User: A lone tryptophan sits among the helices, strands and loops that form a binding site on a polyketide cyclase from Actinomycetes. I have this target and a 63-residue, two-helix minibinder.

Target: MADPRDPAGDGPGLRLPAYLEPVPAGTPDLPIEVTFAALEPASGRFRSNVVVTEQPTGGLGFRDWQAGTDELLPRTLPDYLLVDLERLELDGHPAGRRLAHHAGPAGEALTMEQWFVLVDGVGHTLTATVETWRYDELADSLAGVAASWRPAGEGA

Starting binder: DLEEQIFARAGPVLTTYAAVWLQMEQDPGDPENTRRSIRFLERLLKRLEEVLSEMIEEEERRR

The predicted pose of the binder on its target:
Amino acid sequence: MADPRDPAGDGPGLRLPAYLEPVPAGTPDLPIEVTFAALEPASGRFRSNVVVTEQPTGGLGFRDWQAGTDELLPRTLPDYLLVDLERLELDGHPAGRRLAHHAGPAGEALTMEQWFVLVDGVGHTLTATVETWRYDELADSLAGVAASWRPAGEGA
Amino acid sequence: DLEEQIFARAGPVLTTYAAVWLQMEQDPGDPENTRRSIRFLERLLKRLEEVLSEMIEEEERRR
């Protein structure tokens, strides 16, 4: 019998907290690749989730990619409010973190935390979304997910 | 490629789209959740198309 603590899938190197379970990542007709997804079990409320995506940046450098994204988010997501934006480095690649609020499908107050990294012309984004009232309780576990993340890329 | 560069800005918005879509697919027996999710996804895509079109026009005018 496999040890229940073993990482279960061929994800992008993520270690998930017990409340998130991997799900099939395919989404139809999206012009972005969803490479990993995990959701809380159904509870009648918004299900906390983690989604990893990747998309070529069309030759944009990190600064322009980040700035363009932060121009677009407030113009598109309902009730968007940026709370924190932080420059990082992941495995020697330029990276960042954003923390924001926005409204969900049922009008929920949601907190979205994204870690994004540019690797060889590809933008990788790890997005965690939870109801805002739960964020303080979940924040450390989400930071642990991000700390375990190894964006796709073959060392050279 | 200008269109690819502008579209690259949409990745994080499309991540939110994917998350809502996945929740809808994983819980198909809740018709109210399905209706709310479809409405949210339709509005988000419509708004995204509007904003991306504006950005393309803005960049073309700068030339």

How do the two meet?

Expert: The binder's first helix runs across the site, near that tryptophan, Trp65. Its second lies along the target helix carrying Leu72, Arg75 and Thr76. All structures and outcomes here are computed predictions, untested by experiment. Each variant is built on and compared with the current lead, initially the starting binder.

User: True or false: Gln5 to Met, Val13 to Gln and Ala18 to Val make the binder weaker.

Expert: False; predicted binding barely shifts, so the lead stays. Met5 gives up a hydrogen bond to the backbone of target Gly58, while Gln13 adds target Leu77 to its neighbours and Val18 settles against target Pro28, Val34 and Val51. Gains and losses may cancel.

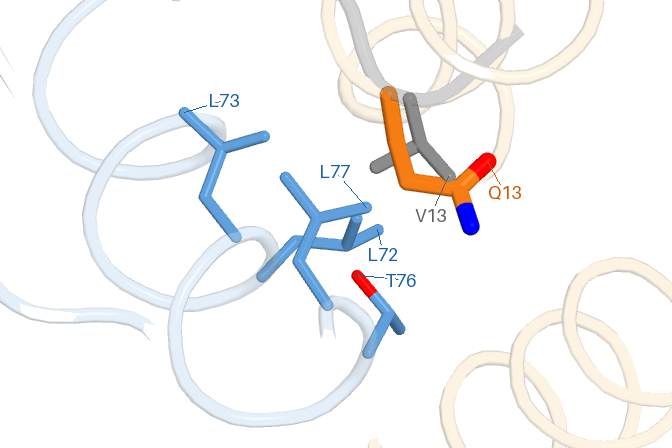
Val13 to Gln beside target Leu72, Leu73, Thr76 and Leu77, with the old side chain gray, the new orange and the target blue. Each close-up shows one of several predicted models, with close polar atoms joined by dashes; the description keeps to bonds found in a majority of the models.

User: Do Pro12 to Arg, Gln26 to Met and Phe40 to Asn reduce affinity?

Expert: Yes, predicted affinity falls sharply. Pro12 rests on target Thr69, Gln26 on target Val23 and Leu39, and Phe40 on target Pro78, Gly104 and Pro105. The variant has no reliable bound arrangement, so its contacts cannot identify the cause.

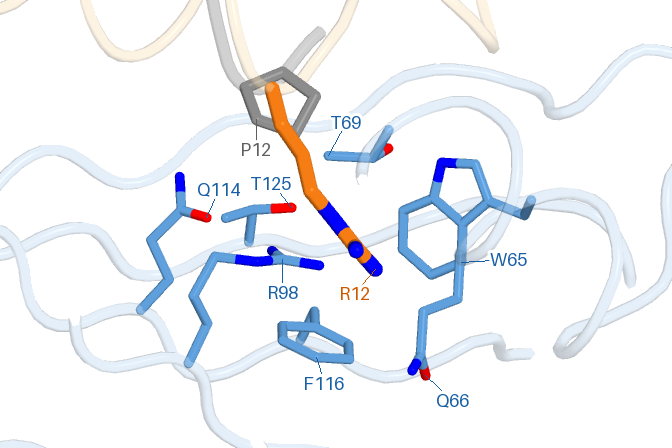
Pro12 to Arg near target Trp65, Thr69 and Gln114.

User: Tell me whether Gln5 to Tyr, Ala10 to Leu and Asp27 to Trp gain or lose affinity.

Expert: They lose predicted affinity. Tyr5 abandons target Gly58 and Leu60, and Leu10 only grazes target Leu72. Trp27, in the binder's loop, reaches target Ala42 and Gly44, apparently without compensating.

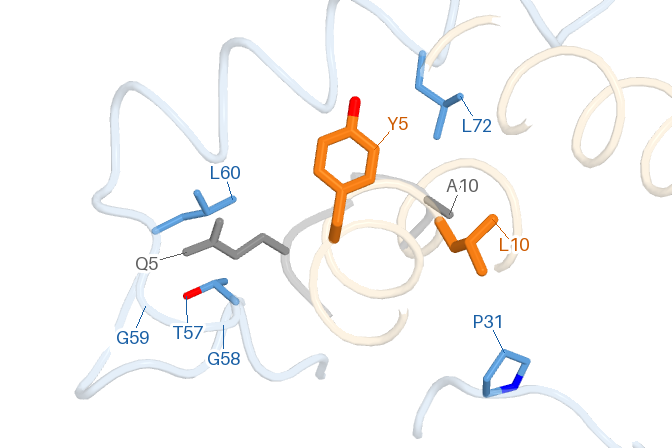
Gln5 to Tyr and Ala10 to Leu, with target Gly58, Leu60 and Leu72.

User: Is the variant with Pro12 to Thr and Leu22 to His predicted to be the better binder?

Expert: No, it is predicted worse. Thr12 leaves target Thr69 for Leu73, Met112 and a hydrogen bond with Gln114. His22 bonds to the backbone of target Gly26, which leucine only brushes. Polar groups must shed water to bind, which may offset their new bonds.

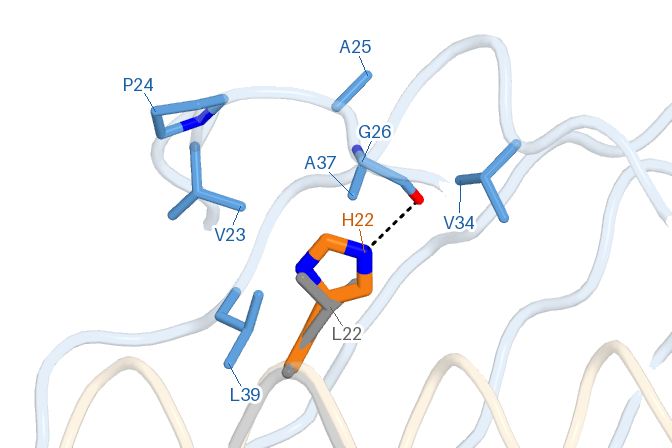
Leu22 to His near target Ala25, Gly26 and Ala37.

User: True or false: Leu14 to Asn with Val51 to Ile weakens binding.

Expert: True, it is predicted to weaken. Leu14 covers the target's nonpolar Leu30, Pro31 and Ile32, whereas polar Asn14 keeps only Ile32. On the second helix, Ile51 loses valine's contact with target Thr76. Either loss could matter.

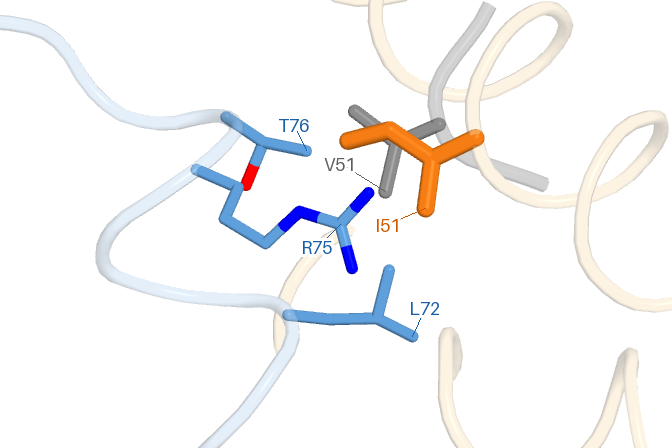
Val51 to Ile beside target Leu72, Arg75 and Thr76.

User: Do Arg9 to Lys and Pro12 to Leu reduce affinity?

Expert: No, predicted affinity increases, and this becomes the current lead. Lys9 keeps target Gly68 and adds Leu60. Leu12 trades target Thr69 for Leu73, Met112, Gln114 and Thr127. A nonpolar side chain plausibly suits that partly greasy pocket, though the substitutions are not tested separately.

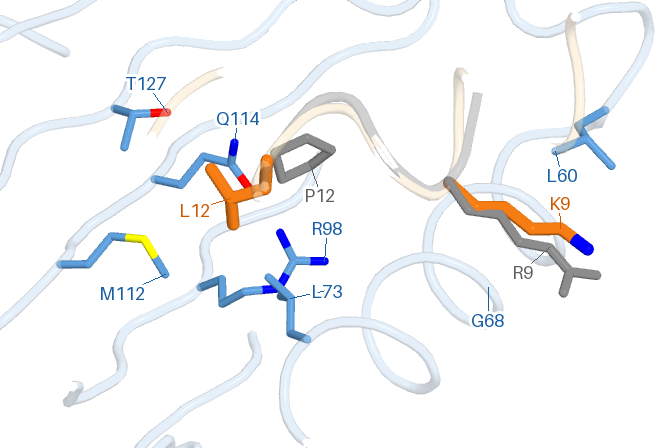
Pro12 to Leu and Arg9 to Lys, with target Leu60, Leu73, Met112 and Gln114.

User: Tell me whether Arg36 to His, Phe40 to Leu and Arg47 to Phe gain or lose affinity.

Expert: They lose a great deal of predicted affinity, and no dependable complex emerges. In the lead, Arg36 and Phe40 lie against the target loop spanning Gly104 to Ala106, and binder Arg47 hydrogen-bonds to the backbone of target Arg75. Phenylalanine cannot make that bond, but the blame cannot be divided.

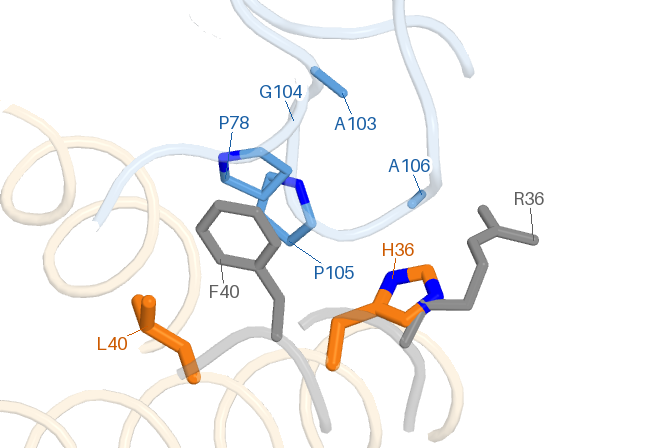
Phe40 to Leu and Arg36 to His near target Pro78, Pro105 and Ala106.

User: Is the variant with Leu12 to Gly, Thr15 to Gly and Leu48 to Ile predicted to bind better?

Expert: Yes, it is predicted better and becomes the current lead. Gly12 gives up leucine's packing but bonds through its backbone to target Gln114. Gly15 merely skims target Val51, Thr53 and Thr127, where threonine packs, and binder Gly11 regains a backbone bond to target Gln55. Ile48 touches target Thr76 instead of Leu72. Glycine usually destabilizes helices, but here it may let the first helix sit closer to the target's strands.

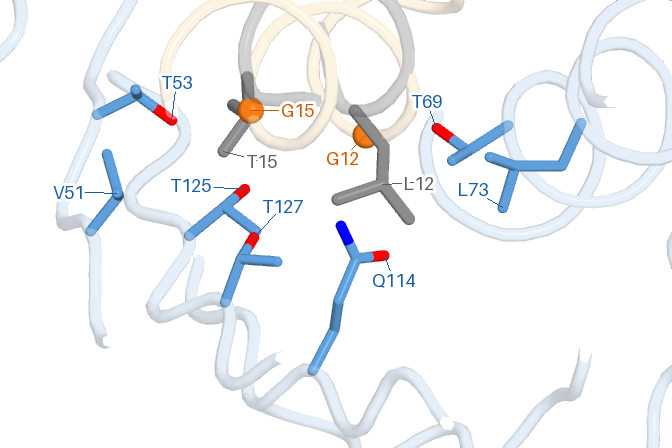
Leu12 to Gly and Thr15 to Gly, with target Thr53, Gln114 and Thr127.

User: True or false: Gln5 to Arg, Trp21 to Asp and Leu22 to Val weaken binding.

Expert: False; predicted binding hardly moves, and the lead stays. Arg5 still packs against target Gly58 and Leu60, without the hydrogen bond. Asp21 loses tryptophan's hold on target Gly26, Thr27 and Pro28, while Val22 gains packing on target Ala37 and Leu39. The large ring may matter less than it appears to.

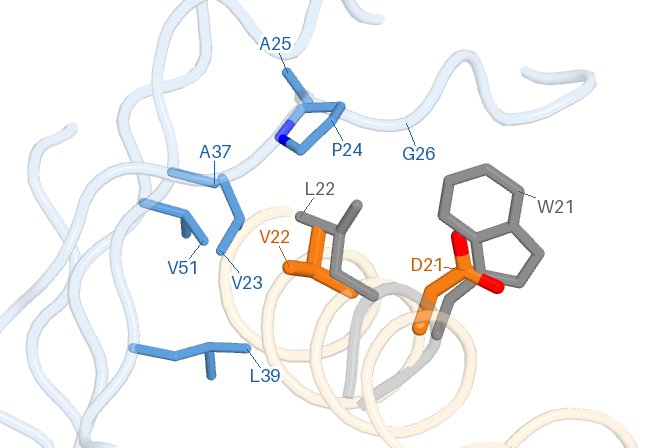
Leu22 to Val and Trp21 to Asp near target Gly26, Ala37 and Leu39.

User: Do Ala8 to His, Ala10 to Trp and Phe40 to Tyr reduce affinity?

Expert: Yes, predicted affinity drops steeply. His8 loses alanine's backbone bond to target Trp65, and binder Glu4 and Gln5 leave target Gly58. Trp10 adds target Thr76, and Tyr40 adds a bond to the backbone of target Ala103. The bulkier residues at 8 and 10 may displace the first helix.

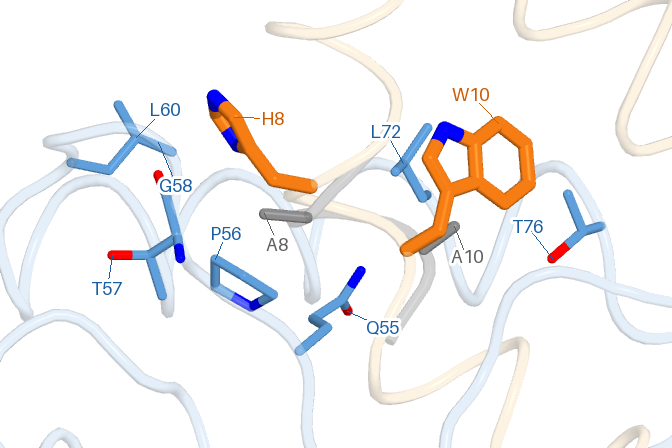
Ala8 to His and Ala10 to Trp, with target Thr57, Gly58 and Leu72.

User: Tell me whether Gln5 to Arg, Ala10 to Phe and Arg47 to Lys gain or lose affinity.

Expert: They lose predicted affinity. Arg5 again lacks its bond to target Gly58, and Lys47 loses the one to the backbone of target Arg75. Phe10 touches target Leu72 as alanine does, but binder Val13 and Val51 lose that leucine, suggesting the ring crowds them.

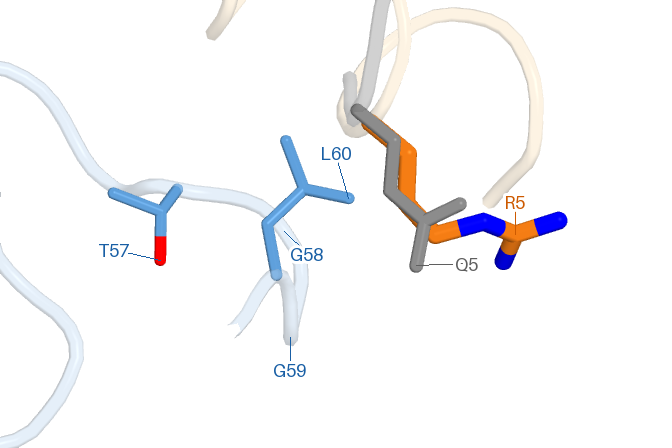
Gln5 to Arg beside target Gly58 and Leu60.

User: Is the variant with Asp27 to Arg and Ile48 to Thr predicted to bind better?

Expert: No, it is predicted worse. Arg27 gains a bond to the backbone of target Arg45, but Thr48 keeps little of isoleucine's contact with target Thr76. A smaller, polar residue there may also loosen the binder's helix packing.

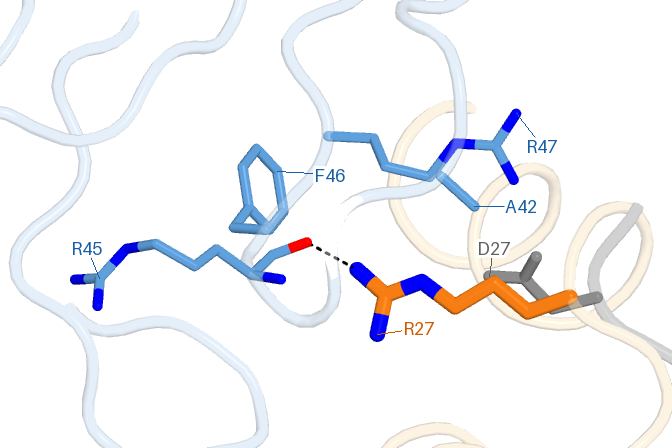
Asp27 to Arg near target Ala42, Arg45 and Arg47.

User: True or false: Leu22 to Phe, Asp27 to Tyr and Leu45 to Glu weaken binding.

Expert: False; predicted binding is about level, so the lead stays. Phe22 spreads over target Val23, Val34, Ala37 and Leu39, Tyr27 rests on target Ala42, and Glu45 loses a faint touch with target Leu30. The added packing brings no evident net benefit.

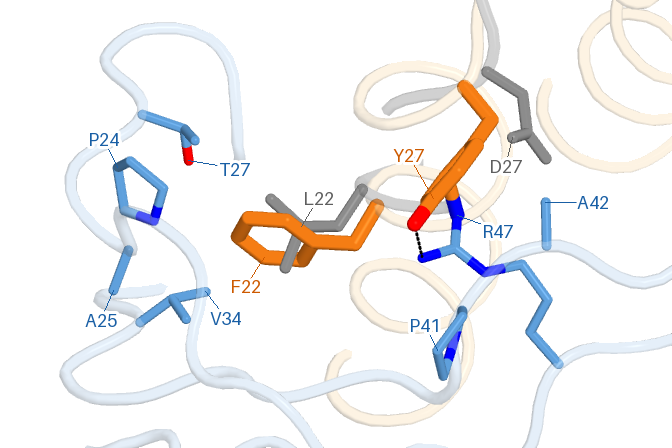
Leu22 to Phe and Asp27 to Tyr, with target Ala25, Val34 and Ala42.

User: Do Val13 to Leu, Ala19 to Lys and Gln23 to Glu reduce affinity?

Expert: Yes, predicted affinity falls heavily. Leu13 adds target Leu73 and Thr76, and Lys19 bonds to target His102 and Thr129. Glu23, however, loses target Leu39 and the bond to the backbone of target Arg47. Glutamate lacks glutamine's hydrogen-bond donor, and burying new charges at 19 and 23 could be costly.

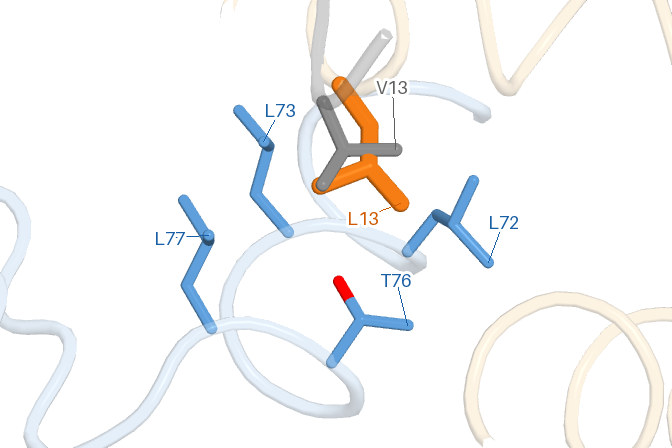
Val13 to Leu among target Leu72, Leu73, Thr76 and Leu77.

User: Tell me whether Gln5 to Arg with Val13 to Thr gains or loses affinity.

Expert: Neither; predicted affinity is essentially unchanged, as is the lead. Arg5 again packs without its hydrogen bond. Thr13, shaped like valine, keeps target Leu77 and exchanges Leu72 for a bond to Thr76. This position seems to tolerate some polarity.

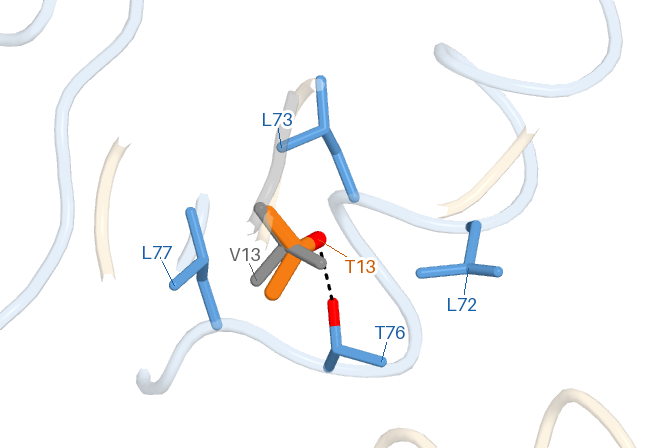
Val13 to Thr beside target Leu72, Thr76 and Leu77.

User: Is the variant with Ala18 to Leu, Leu45 to Thr and Ile48 to Pro predicted to bind better?

Expert: No, it is predicted far worse. Leu18 gains packing on target Pro28, Val34 and Val51, but Thr45 and Pro48 have no stable target contact, and binder Gly11 loses target Gln55. Proline probably distorts the second helix, though it is not tested alone.

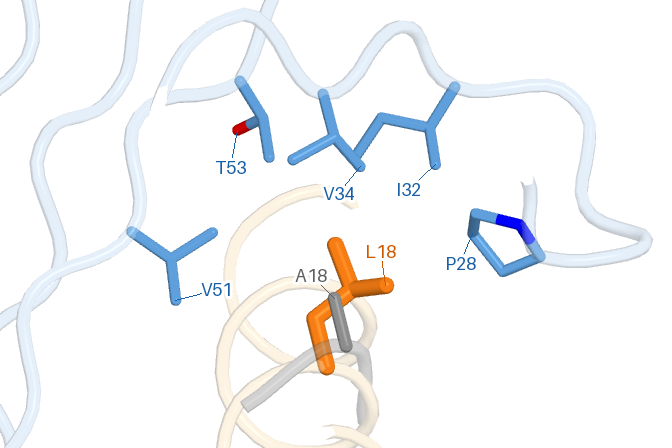
Ala18 to Leu near target Pro28, Val34 and Val51.

User: True or false: Gly15 to Gln, Leu22 to Val and Met55 to Leu weaken binding.

Expert: True, predicted binding is much weaker. Gln15 bonds to target Gln55 and Thr125, but binder Gly11 loses its own bond to Gln55, consistent with a long side chain propping the helix away. Val22 remains marginal, and Leu55 keeps target Leu72 but loses Glu71.

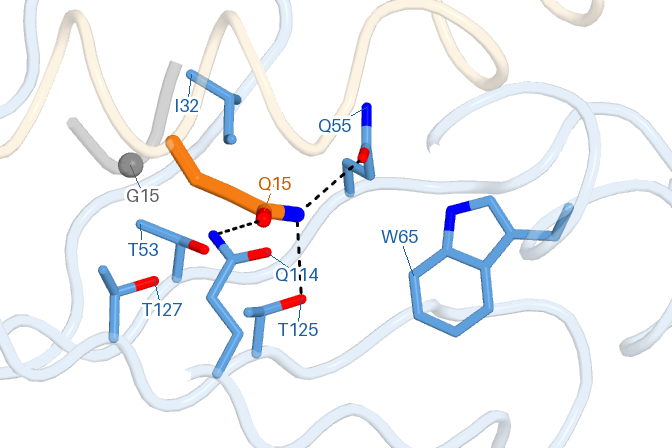
Gly15 to Gln among target Ile32, Thr53, Gln55 and Thr125.

User: Do Gln26 to Arg, Leu52 to Arg and Glu54 to Ala reduce affinity?

Expert: Yes, predicted affinity decreases greatly. Arg26 adds target Pro24, Leu39 and a backbone bond to target Arg47. But Arg52 leaves target Leu72, and Ala54 cannot form glutamate's salt bridge with target Arg75. Together these losses plausibly loosen the second helix's grip.

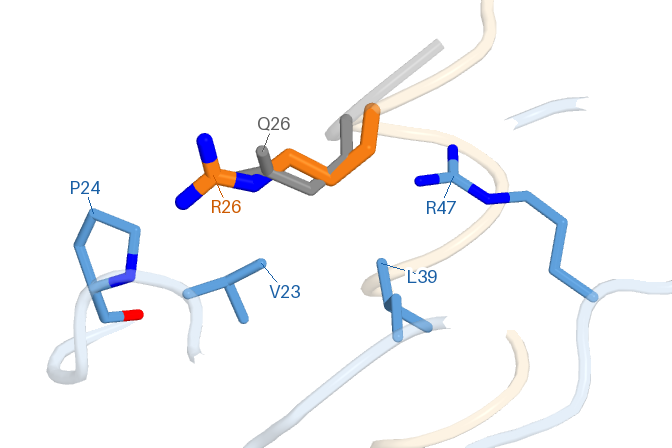
Gln26 to Arg near target Val23, Pro24, Leu39 and Arg47.

User: Which design comes out best, and what does this target want?

Expert: The best carries Arg9 to Lys, Pro12 to Gly, Thr15 to Gly and Leu48 to Ile. It is predicted to bind far better than the start, with a confidently modelled interface.

Final binder: DLEEQIFAKAGGVLGTYAAVWLQMEQDPGDPENTRRSIRFLERLLKRIEEVLSEMIEEEERRR

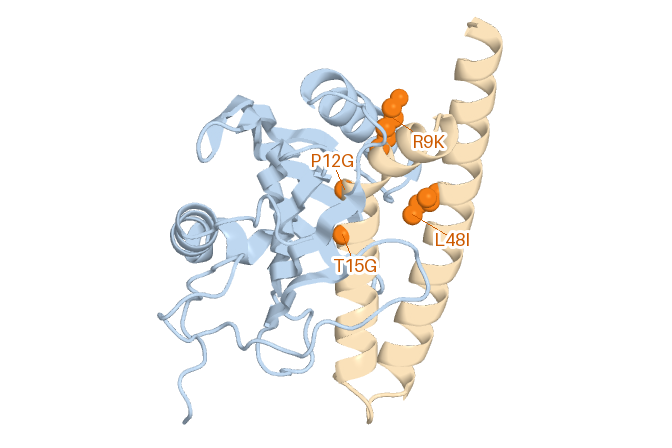
The final complex, with the target pale blue, the binder pale orange and the changed side chains as orange spheres.

Because substitutions come in groups, individual preferences are inferences. The predictions favor small binder residues at 8, 10, 11, 12 and 15, with backbone bonds to target Trp65, Gln55 and Gln114. They favor nonpolar packing from binder Leu14 on target Ile32, Phe40 on target Pro78 and Pro105, and Ile48, Val51, Leu52 and Met55 along target Leu72 and Thr76. They also favor keeping binder Gln23 and Arg47 bonded to the target backbone, and binder Glu54 paired with target Arg75.

Binder positions 5, 13, 21 and 22 look more forgiving. The things to avoid are bulk at 8, 10 or 15, new charges at 19, 23 or 52, proline at 48, and replacing Phe40. Extra contacts seem to offer little if they cost the first helix its close fit.